# Side-chain swaps in a minibinder against a bacterial rhodanese-related sulfurtransferase

The target was a bacterial rhodanese-related sulfurtransferase, or possibly one domain of it, and the binder was a helical miniprotein of 73 residues. All structures and effects described here were computed, and none was confirmed by experiment.

Target sequence: MKSISRDDLKQMNETEHEDFVLINVLPRNAFNREHIRTSINVPVEEPSFLEQVEAVAGSKDRKLVVYCANFDCDASPKAAKKLEDAGFTEVYDYEGGTEDWFSRKRAA

Starting design: MSFRQQLERALKFVGYGRDPNAERLIEKAMAAKTDDEVRAAHMEFARGKTDEIALEQLMVILLKAFRRHMRAQ

This is the structural model for those sequences.
Amino acid sequence: MKSISRDDLKQMNETEHEDFVLINVLPRNAFNREHIRTSINVPVEEPSFLEQVEAVAGSKDRKLVVYCANFDCDASPKAAKKLEDAGFTEVYDYEGGTEDWFSRKRAA
Amino acid sequence: MSFRQQLERALKFVGYGRDPNAERLIEKAMAAKTDDEVRAAHMEFARGKTDEIALEQLMVILLKAFRRHMRAQ
Repeated sequence: MKSISRDDLKQMNETEHEDFVLINVLPRNAFNREHIRTSINVPVEEPSFLEQVEAVAGSKDRKLVVYCANFDCDASPKAAKKLEDAGFTEVYDYEGGTEDWFSRKRAA
Repeated sequence: MSFRQQLERALKFVGYGRDPNAERLIEKAMAAKTDDEVRAAHMEFARGKTDEIALEQLMVILLKAFRRHMRAQ
């Protein structure tokens, strides 16, 4: 399983040359409460998870970044494994999740 | 999947597959030459709609599909 850092993800969002899809894999209510603004919600527990990801990605070769709440959240590694097992070829897990993304802890 | 199919699936994904203005959005996005034209089409489509999360997700999907489409040209 491949992982991606907060700084790498910020750089990908800033460059128009990165062709990827950022996916929040938590339930809709968690997504509505807090999410990375450039992401799309496809809950990993939905029976149609794989179909929905392929629909938003456009192909299985699309670069995908999945994330959930924080480093202890199991939803994004589960999602990455499901996608890899289904033939998606470029899946990354942003393990730090929304907690890391919105962290202001550089002074702490 | 074709660019048009991606646009249709995007609208269905966010819950606007049956919206009376969905076809107009698709036509404008397919005719667009720039990101700003896609954003303008989305802004027109969003007028009068209140589901800010669905509209945000639609914008993200539209722009990513459009950019991929333009690179393949």

The binder lay against the target mainly through helix 4. Its Ile53 and Gln57 rested on target Phe31, Val60 and Ile61 covered target Ile40, and Glu56 hydrogen-bonded to target His35. Gln57, Lys64 and Arg68 bonded to the target backbone at Asn41, Phe20 and Ala57, respectively. From helix 1, Arg9 touched target Ala55, while Phe13 sat among target Ile40, Val42, Gln52 and Val56.

Each round made one swap in the template, meaning the best binder so far.

## Round 1: arginine 68 to glutamate

Swapping arginine 68 to glutamate was predicted to be neutral. The arginine had bonded to the backbone of target Ala57 but lay against the like-charged target Arg62. Glutamate gave up that bond for a salt bridge with Arg62, apparently an even trade, and the template stayed as it was.

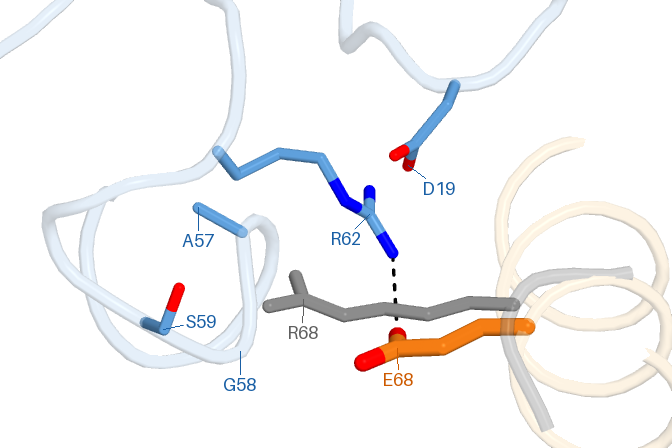
Arginine 68 (gray) to glutamate (orange), with target residues including Asp19, Ala57 and Arg62 in blue. These views use one predicted model apiece and draw its polar contacts as dashes; some don't hold up in repeat predictions, and the text doesn't count them.

## Round 2: glutamine 57 to lysine

With glutamine 57 changed to lysine, the modelled interface deteriorated sharply. Glutamine had both touched target Phe31 and bonded to the target backbone at Asn41. The variant could not be placed reliably, so a poor fit for the longer, positive side chain is only an inference.

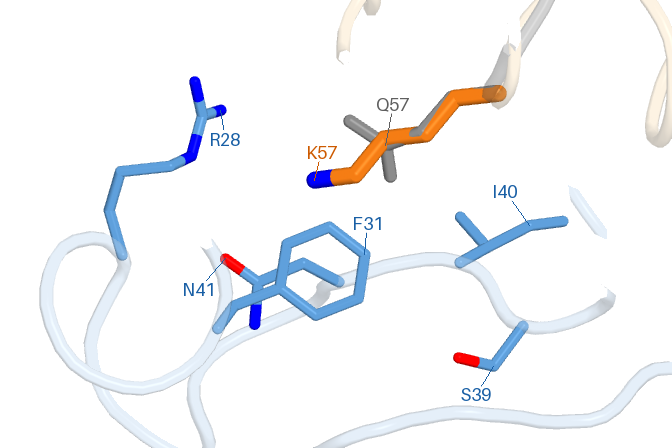
Glutamine 57 to lysine, laid onto the earlier design's pose, near target Arg28, Phe31 and Asn41.

## Round 3: isoleucine 53 to leucine

Changing isoleucine 53 to leucine made no appreciable difference to the prediction. Leucine kept the contact with target Phe31 and also reached target Asn32, but reshaping this aliphatic side chain brought no advantage, and isoleucine was retained.

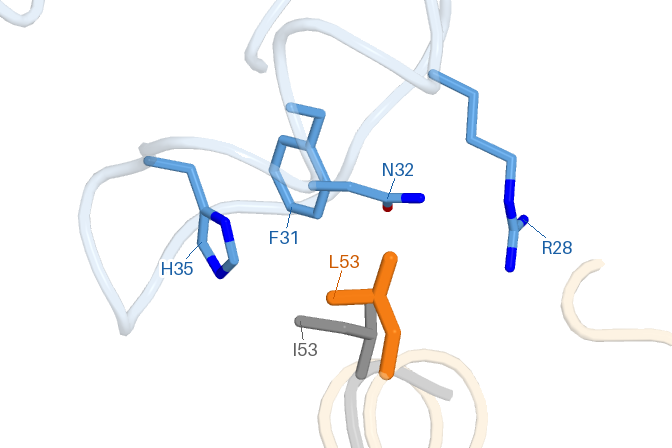
Isoleucine 53 to leucine, beside target Phe31 and Asn32.

## Round 4: isoleucine 61 to lysine

The swap of isoleucine 61 to lysine was predicted to impair binding severely. Isoleucine had lain against target Ile40, and the variant found no convincing binding position. Most likely this nonpolar patch could not compensate for burying a charged amine.

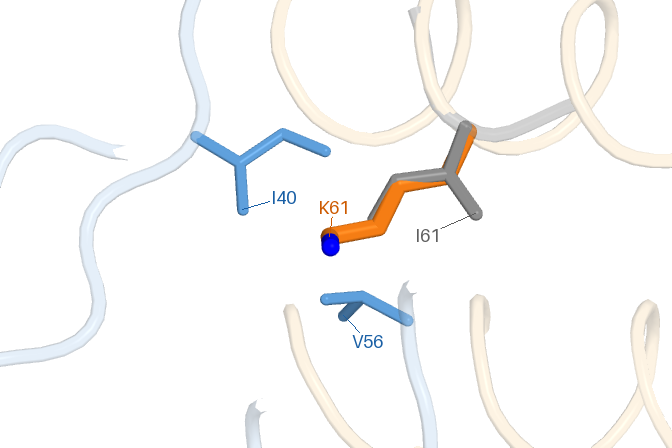
Isoleucine 61 to lysine, superimposed on the earlier design's pose, with target Ile40 and Val56.

## Round 5: glutamine 57 to phenylalanine

Taking glutamine 57 to phenylalanine had a negative predicted effect, and the placement of the binder became uncertain. A phenyl ring cannot reproduce glutamine's hydrogen bond to the backbone of target Asn41, which may have mattered more than anything it could offer target Phe31.

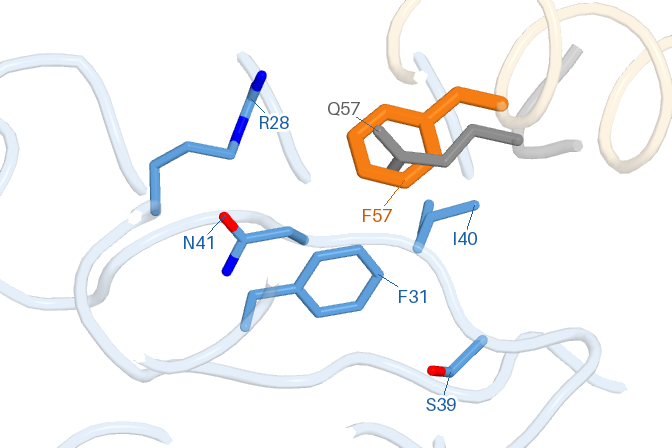
Glutamine 57 to phenylalanine, with target Phe31, Ile40 and Asn41.

## Round 6: isoleucine 53 to phenylalanine

Isoleucine 53 to phenylalanine came out level with the template in the prediction and was not kept. The ring spread across target Arg28, Phe31 and Asn41, but binder Gln57 lost touch with Phe31, and binder Phe13 with target Val42. The gains and losses may have cancelled.

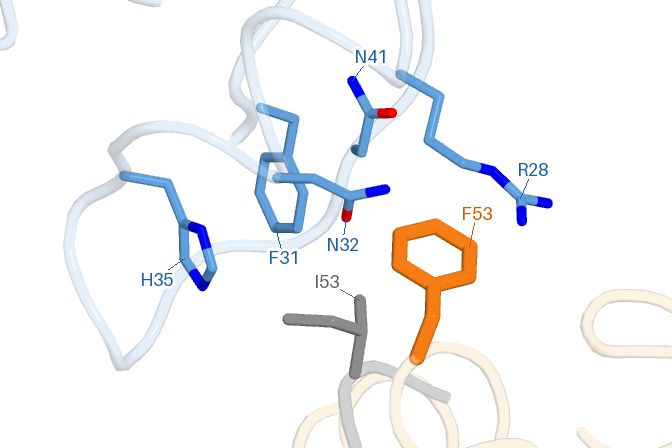
Isoleucine 53 to phenylalanine, among target Arg28, Phe31 and Asn41.

## Round 7: glutamate 56 to isoleucine

Converting glutamate 56 to isoleucine was predicted to be deleterious. Glutamate had hydrogen-bonded to target His35, which a hydrocarbon side chain cannot do. That loss is a plausible cause, although the variant's docking was too uncertain to inspect.

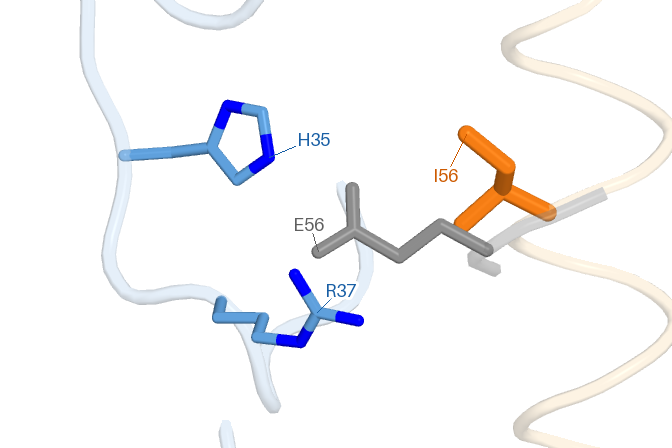
Glutamate 56 to isoleucine, next to target His35 and Arg37.

## Round 8: phenylalanine 13 to histidine

When phenylalanine 13 went to histidine, the modelled interface improved greatly, and this variant became the template. Histidine kept the contacts with target Gln52 and Val56, let go of Ile40 and Val42, and hydrogen-bonded to the target backbone at Asn41. Elsewhere, binder Ile53 reached target Asn32, binder Lys64 made a backbone hydrogen bond with target Arg62, and binder Arg71 met target Asp19. The smaller, polar ring may have let the whole binder seat better.

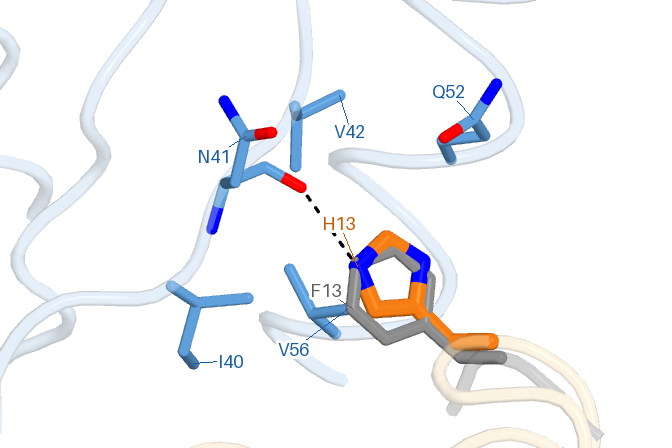
Phenylalanine 13 to histidine, with target Ile40, Asn41, Val42, Gln52 and Val56.

## Round 9: isoleucine 53 to asparagine

Swapping isoleucine 53 to asparagine was predicted to be beneficial, and it was carried forward alongside His13. Asparagine still leaned on target Phe31 and turned a simple contact with target Asn32 into a hydrogen bond, suggesting that this spot suited a small amide. Binder Gln57 and Ile61 gained contacts with target Ile40 and Val56, respectively, although binder Lys64 lost its packing against target Phe20 and Val21 and its bond with Arg62.

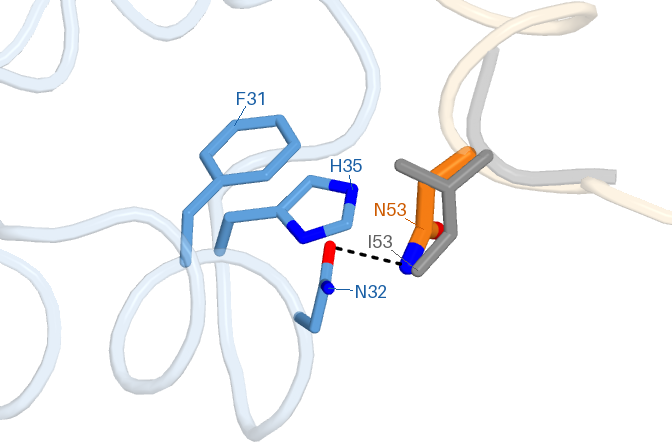
Isoleucine 53 to asparagine, beside target Phe31, Asn32 and His35.

## Round 10: histidine 13 to tyrosine

Histidine 13 to tyrosine came out far behind in the prediction. The contacts do not readily explain this: tyrosine kept the bond to target Asn41 and added contacts with target Ile40 and Val42, while binder Arg71 gained bonds to the target backbone. Binder Glu56 and Gln57 did lose packing against target Arg37 and Ile40, respectively. Since phenylalanine also trailed histidine, ring size may have mattered.

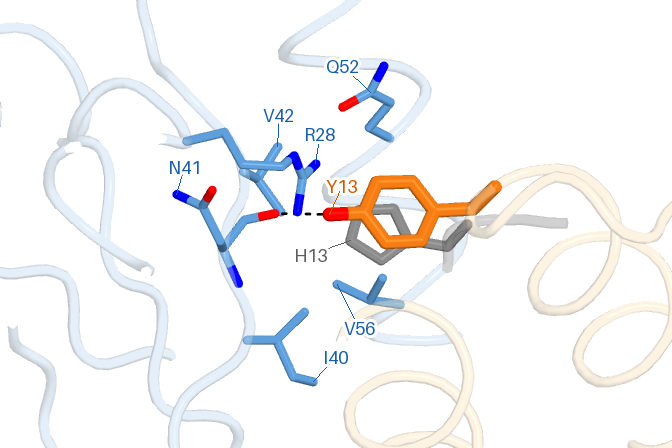
Histidine 13 to tyrosine, among target Ile40, Asn41, Val42, Gln52 and Val56.

## Round 11: asparagine 53 to tyrosine

Changing asparagine 53 to tyrosine was predicted to impair binding. Like phenylalanine before it, tyrosine spanned target Arg28, Phe31 and Asn41, and it hydrogen-bonded to Asn41 in place of Asn32. Despite some gains elsewhere, binder His13 lost its own bond to Asn41, and binder Val60 left target Thr38. The bulky ring seems to have unsettled other parts of the interface.

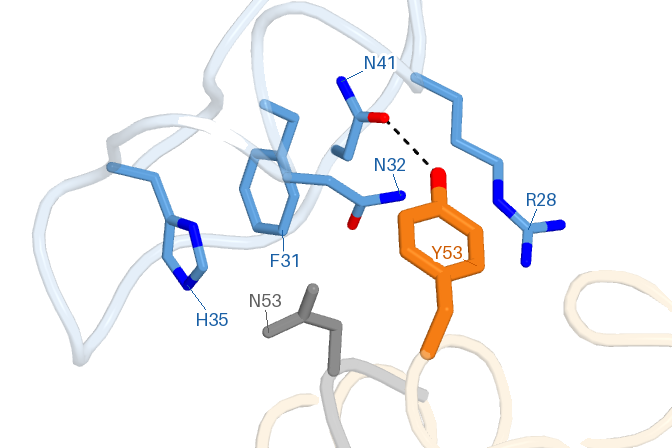
Asparagine 53 to tyrosine, with target Arg28, Phe31, Asn32 and Asn41.

## Round 12: isoleucine 61 to leucine

Isoleucine 61 to leucine came out ahead in the prediction and joined His13 and Asn53 in the template. Both side chains touched target Ile40 and Val56, so the visible gains lay elsewhere: binder His13 now met Ile40, and binder Lys64 regained target Val21. Moving the branch point outward probably gave a better fit on the same hydrophobic patch.

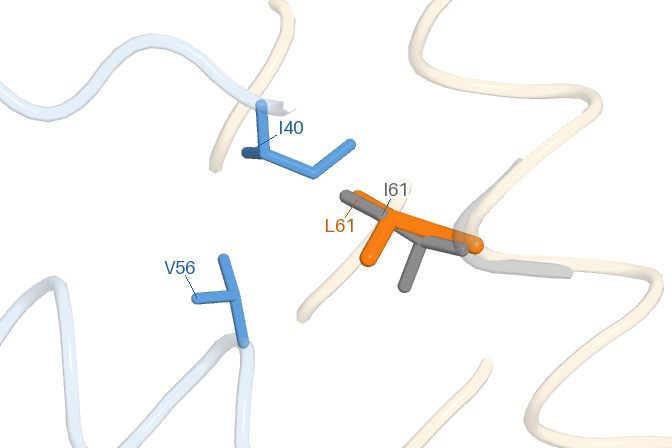
Isoleucine 61 to leucine, against target Ile40 and Val56.

## Round 13: arginine 71 to lysine

The predicted effect of arginine 71 to lysine was negligible, so arginine stayed. A salt bridge with target Asp19 gave way to a hydrogen bond with the backbone of target His17. This end of helix 4 appeared to accept either arrangement.

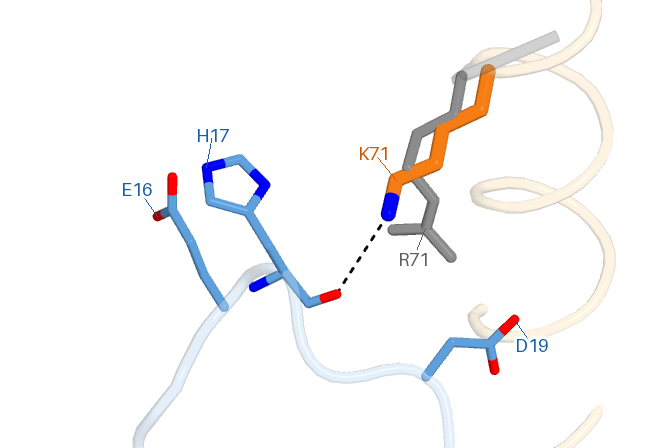
Arginine 71 to lysine, near target Glu16, His17 and Asp19.

## Round 14: arginine 68 to lysine

On swapping arginine 68 to lysine, the modelled interface deteriorated. In this template the arginine lay against target Asp19 and Arg62 and formed a salt bridge with Asp19, whereas lysine held no consistent contact. That bridge was absent from the starting design, which may explain why glutamate had been tolerated there.

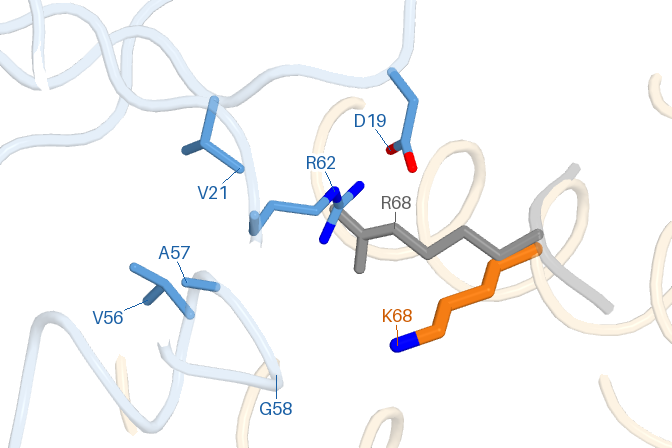
Arginine 68 to lysine, with target Asp19, Ala57 and Arg62.

## Round 15: lysine 64 to arginine

Lysine 64 to arginine had a negative predicted effect. Arginine preserved the hydrogen bond to the backbone of target Phe20 but lay against Phe20 instead of target Val21. An unfavorable approach between binder Asp35 and target Glu16 also disappeared, without rescuing the variant. The slimmer lysine may simply have fitted better beside Val21.

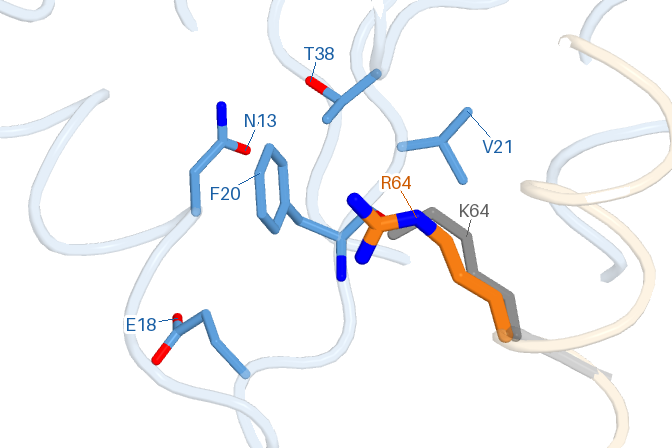
Lysine 64 to arginine, beside target Phe20 and Val21.

## Round 16: arginine 68 to asparagine

Shortening arginine 68 to asparagine was predicted to be deleterious. Asparagine only grazed target Asp19 and Arg62, and the salt bridge was gone. Together with the lysine result, this suggested that the template relied on both the reach of arginine and its broad guanidinium group.

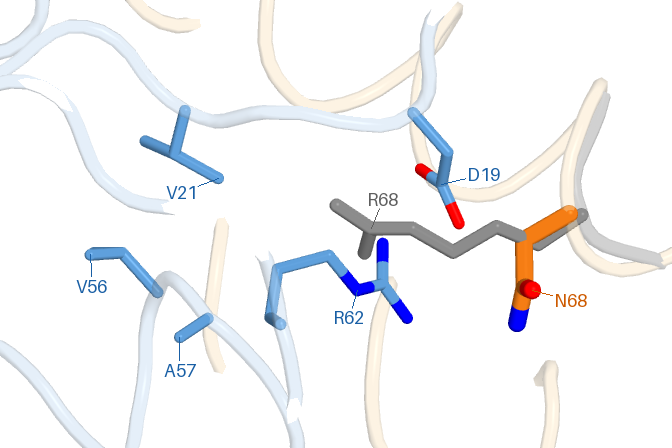
Arginine 68 to asparagine, near target Asp19 and Arg62.

## Round 17: arginine 67 to phenylalanine

Changing arginine 67 to phenylalanine left the prediction essentially where it was, and the swap was not adopted. Arginine had only brushed target Glu16, while the ring settled against target His17. Tolerance of such different side chains suggested a peripheral position.

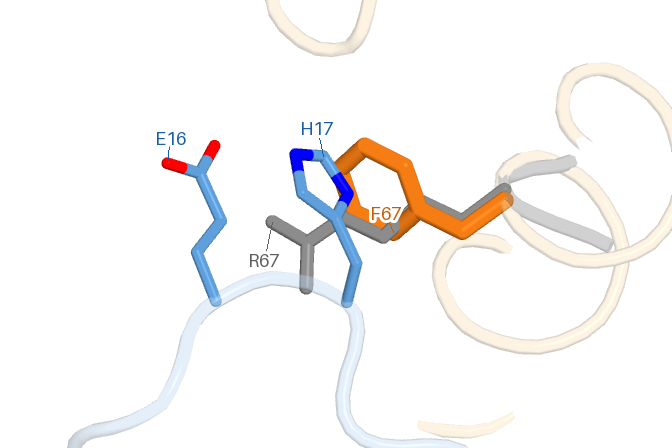
Arginine 67 to phenylalanine, with target Glu16 and His17.

## Round 18: glutamine 57 to glutamate

Glutamine 57 to glutamate came out behind in the prediction. Glutamate kept the contacts with target Phe31, Ile40 and Asn41 and even added a salt bridge with target Arg28. However, binder Glu56 lost its bridge with target Arg37, binder His13 left target Gln52, and binder Asn53 traded target Phe31 for His35. Those shifts, or the cost of partly burying a charge, may have outweighed the new bridge.

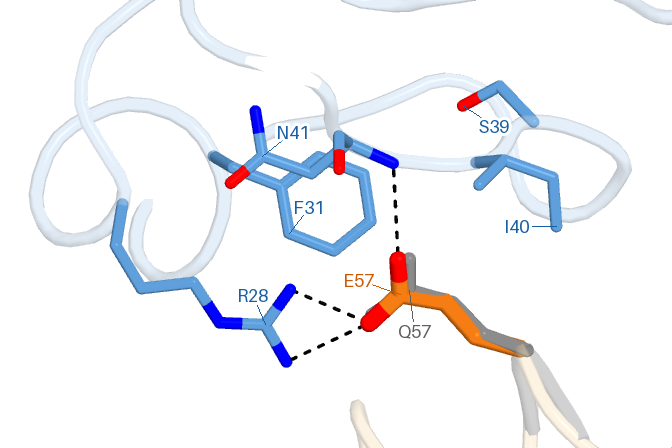
Glutamine 57 to glutamate, among target Arg28, Phe31, Ile40 and Asn41.

## The final design and what the target wants

The best design was the template from round 12, carrying phenylalanine 13 to histidine, isoleucine 53 to asparagine and isoleucine 61 to leucine. It came out far ahead of the start in the prediction, with a confidently modelled interface.

Final design: MSFRQQLERALKHVGYGRDPNAERLIEKAMAAKTDDEVRAAHMEFARGKTDENALEQLMVLLLKAFRRHMRAQ

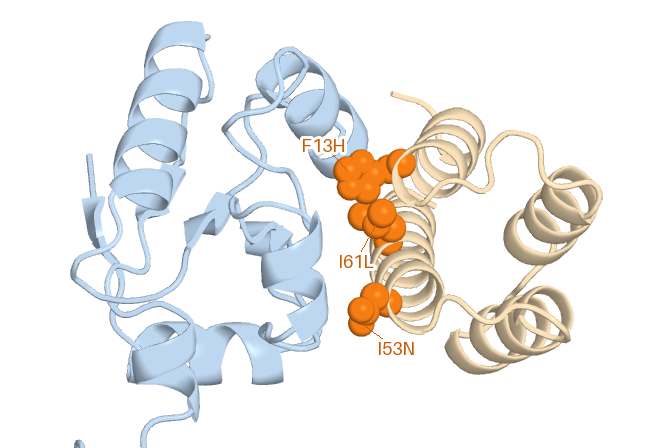
The final complex, with the target in pale blue, the binder in pale orange and the side chains that differ from the start as orange spheres.

The predictions favored a compact nonpolar center ringed by well-placed polar groups. At the center, binder Val60 and Leu61 covered target Ile40, with leucine preferred to isoleucine at 61. Beside them, the target backbone at Asn41 was best served by a small polar ring at binder position 13 and a neutral amide at 57. Farther out, the favored binder residues were Asn53 for target Phe31 and Asn32, Glu56 for target His35 and Arg37, Lys64 for target Phe20 and Val21, and, in the final setting, Arg68 for target Asp19. Binder positions 67 and 71 tolerated the swaps tried.

On the binder, the predictions argued against lysine at 61, either charge or a phenyl ring at 57, larger rings at 13, isoleucine at 56 and tyrosine in place of Asn53. They also disfavored treating lysine and arginine as interchangeable at 64 and 68. Extra contacts at one position often brought no predicted benefit when other binder residues lost theirs.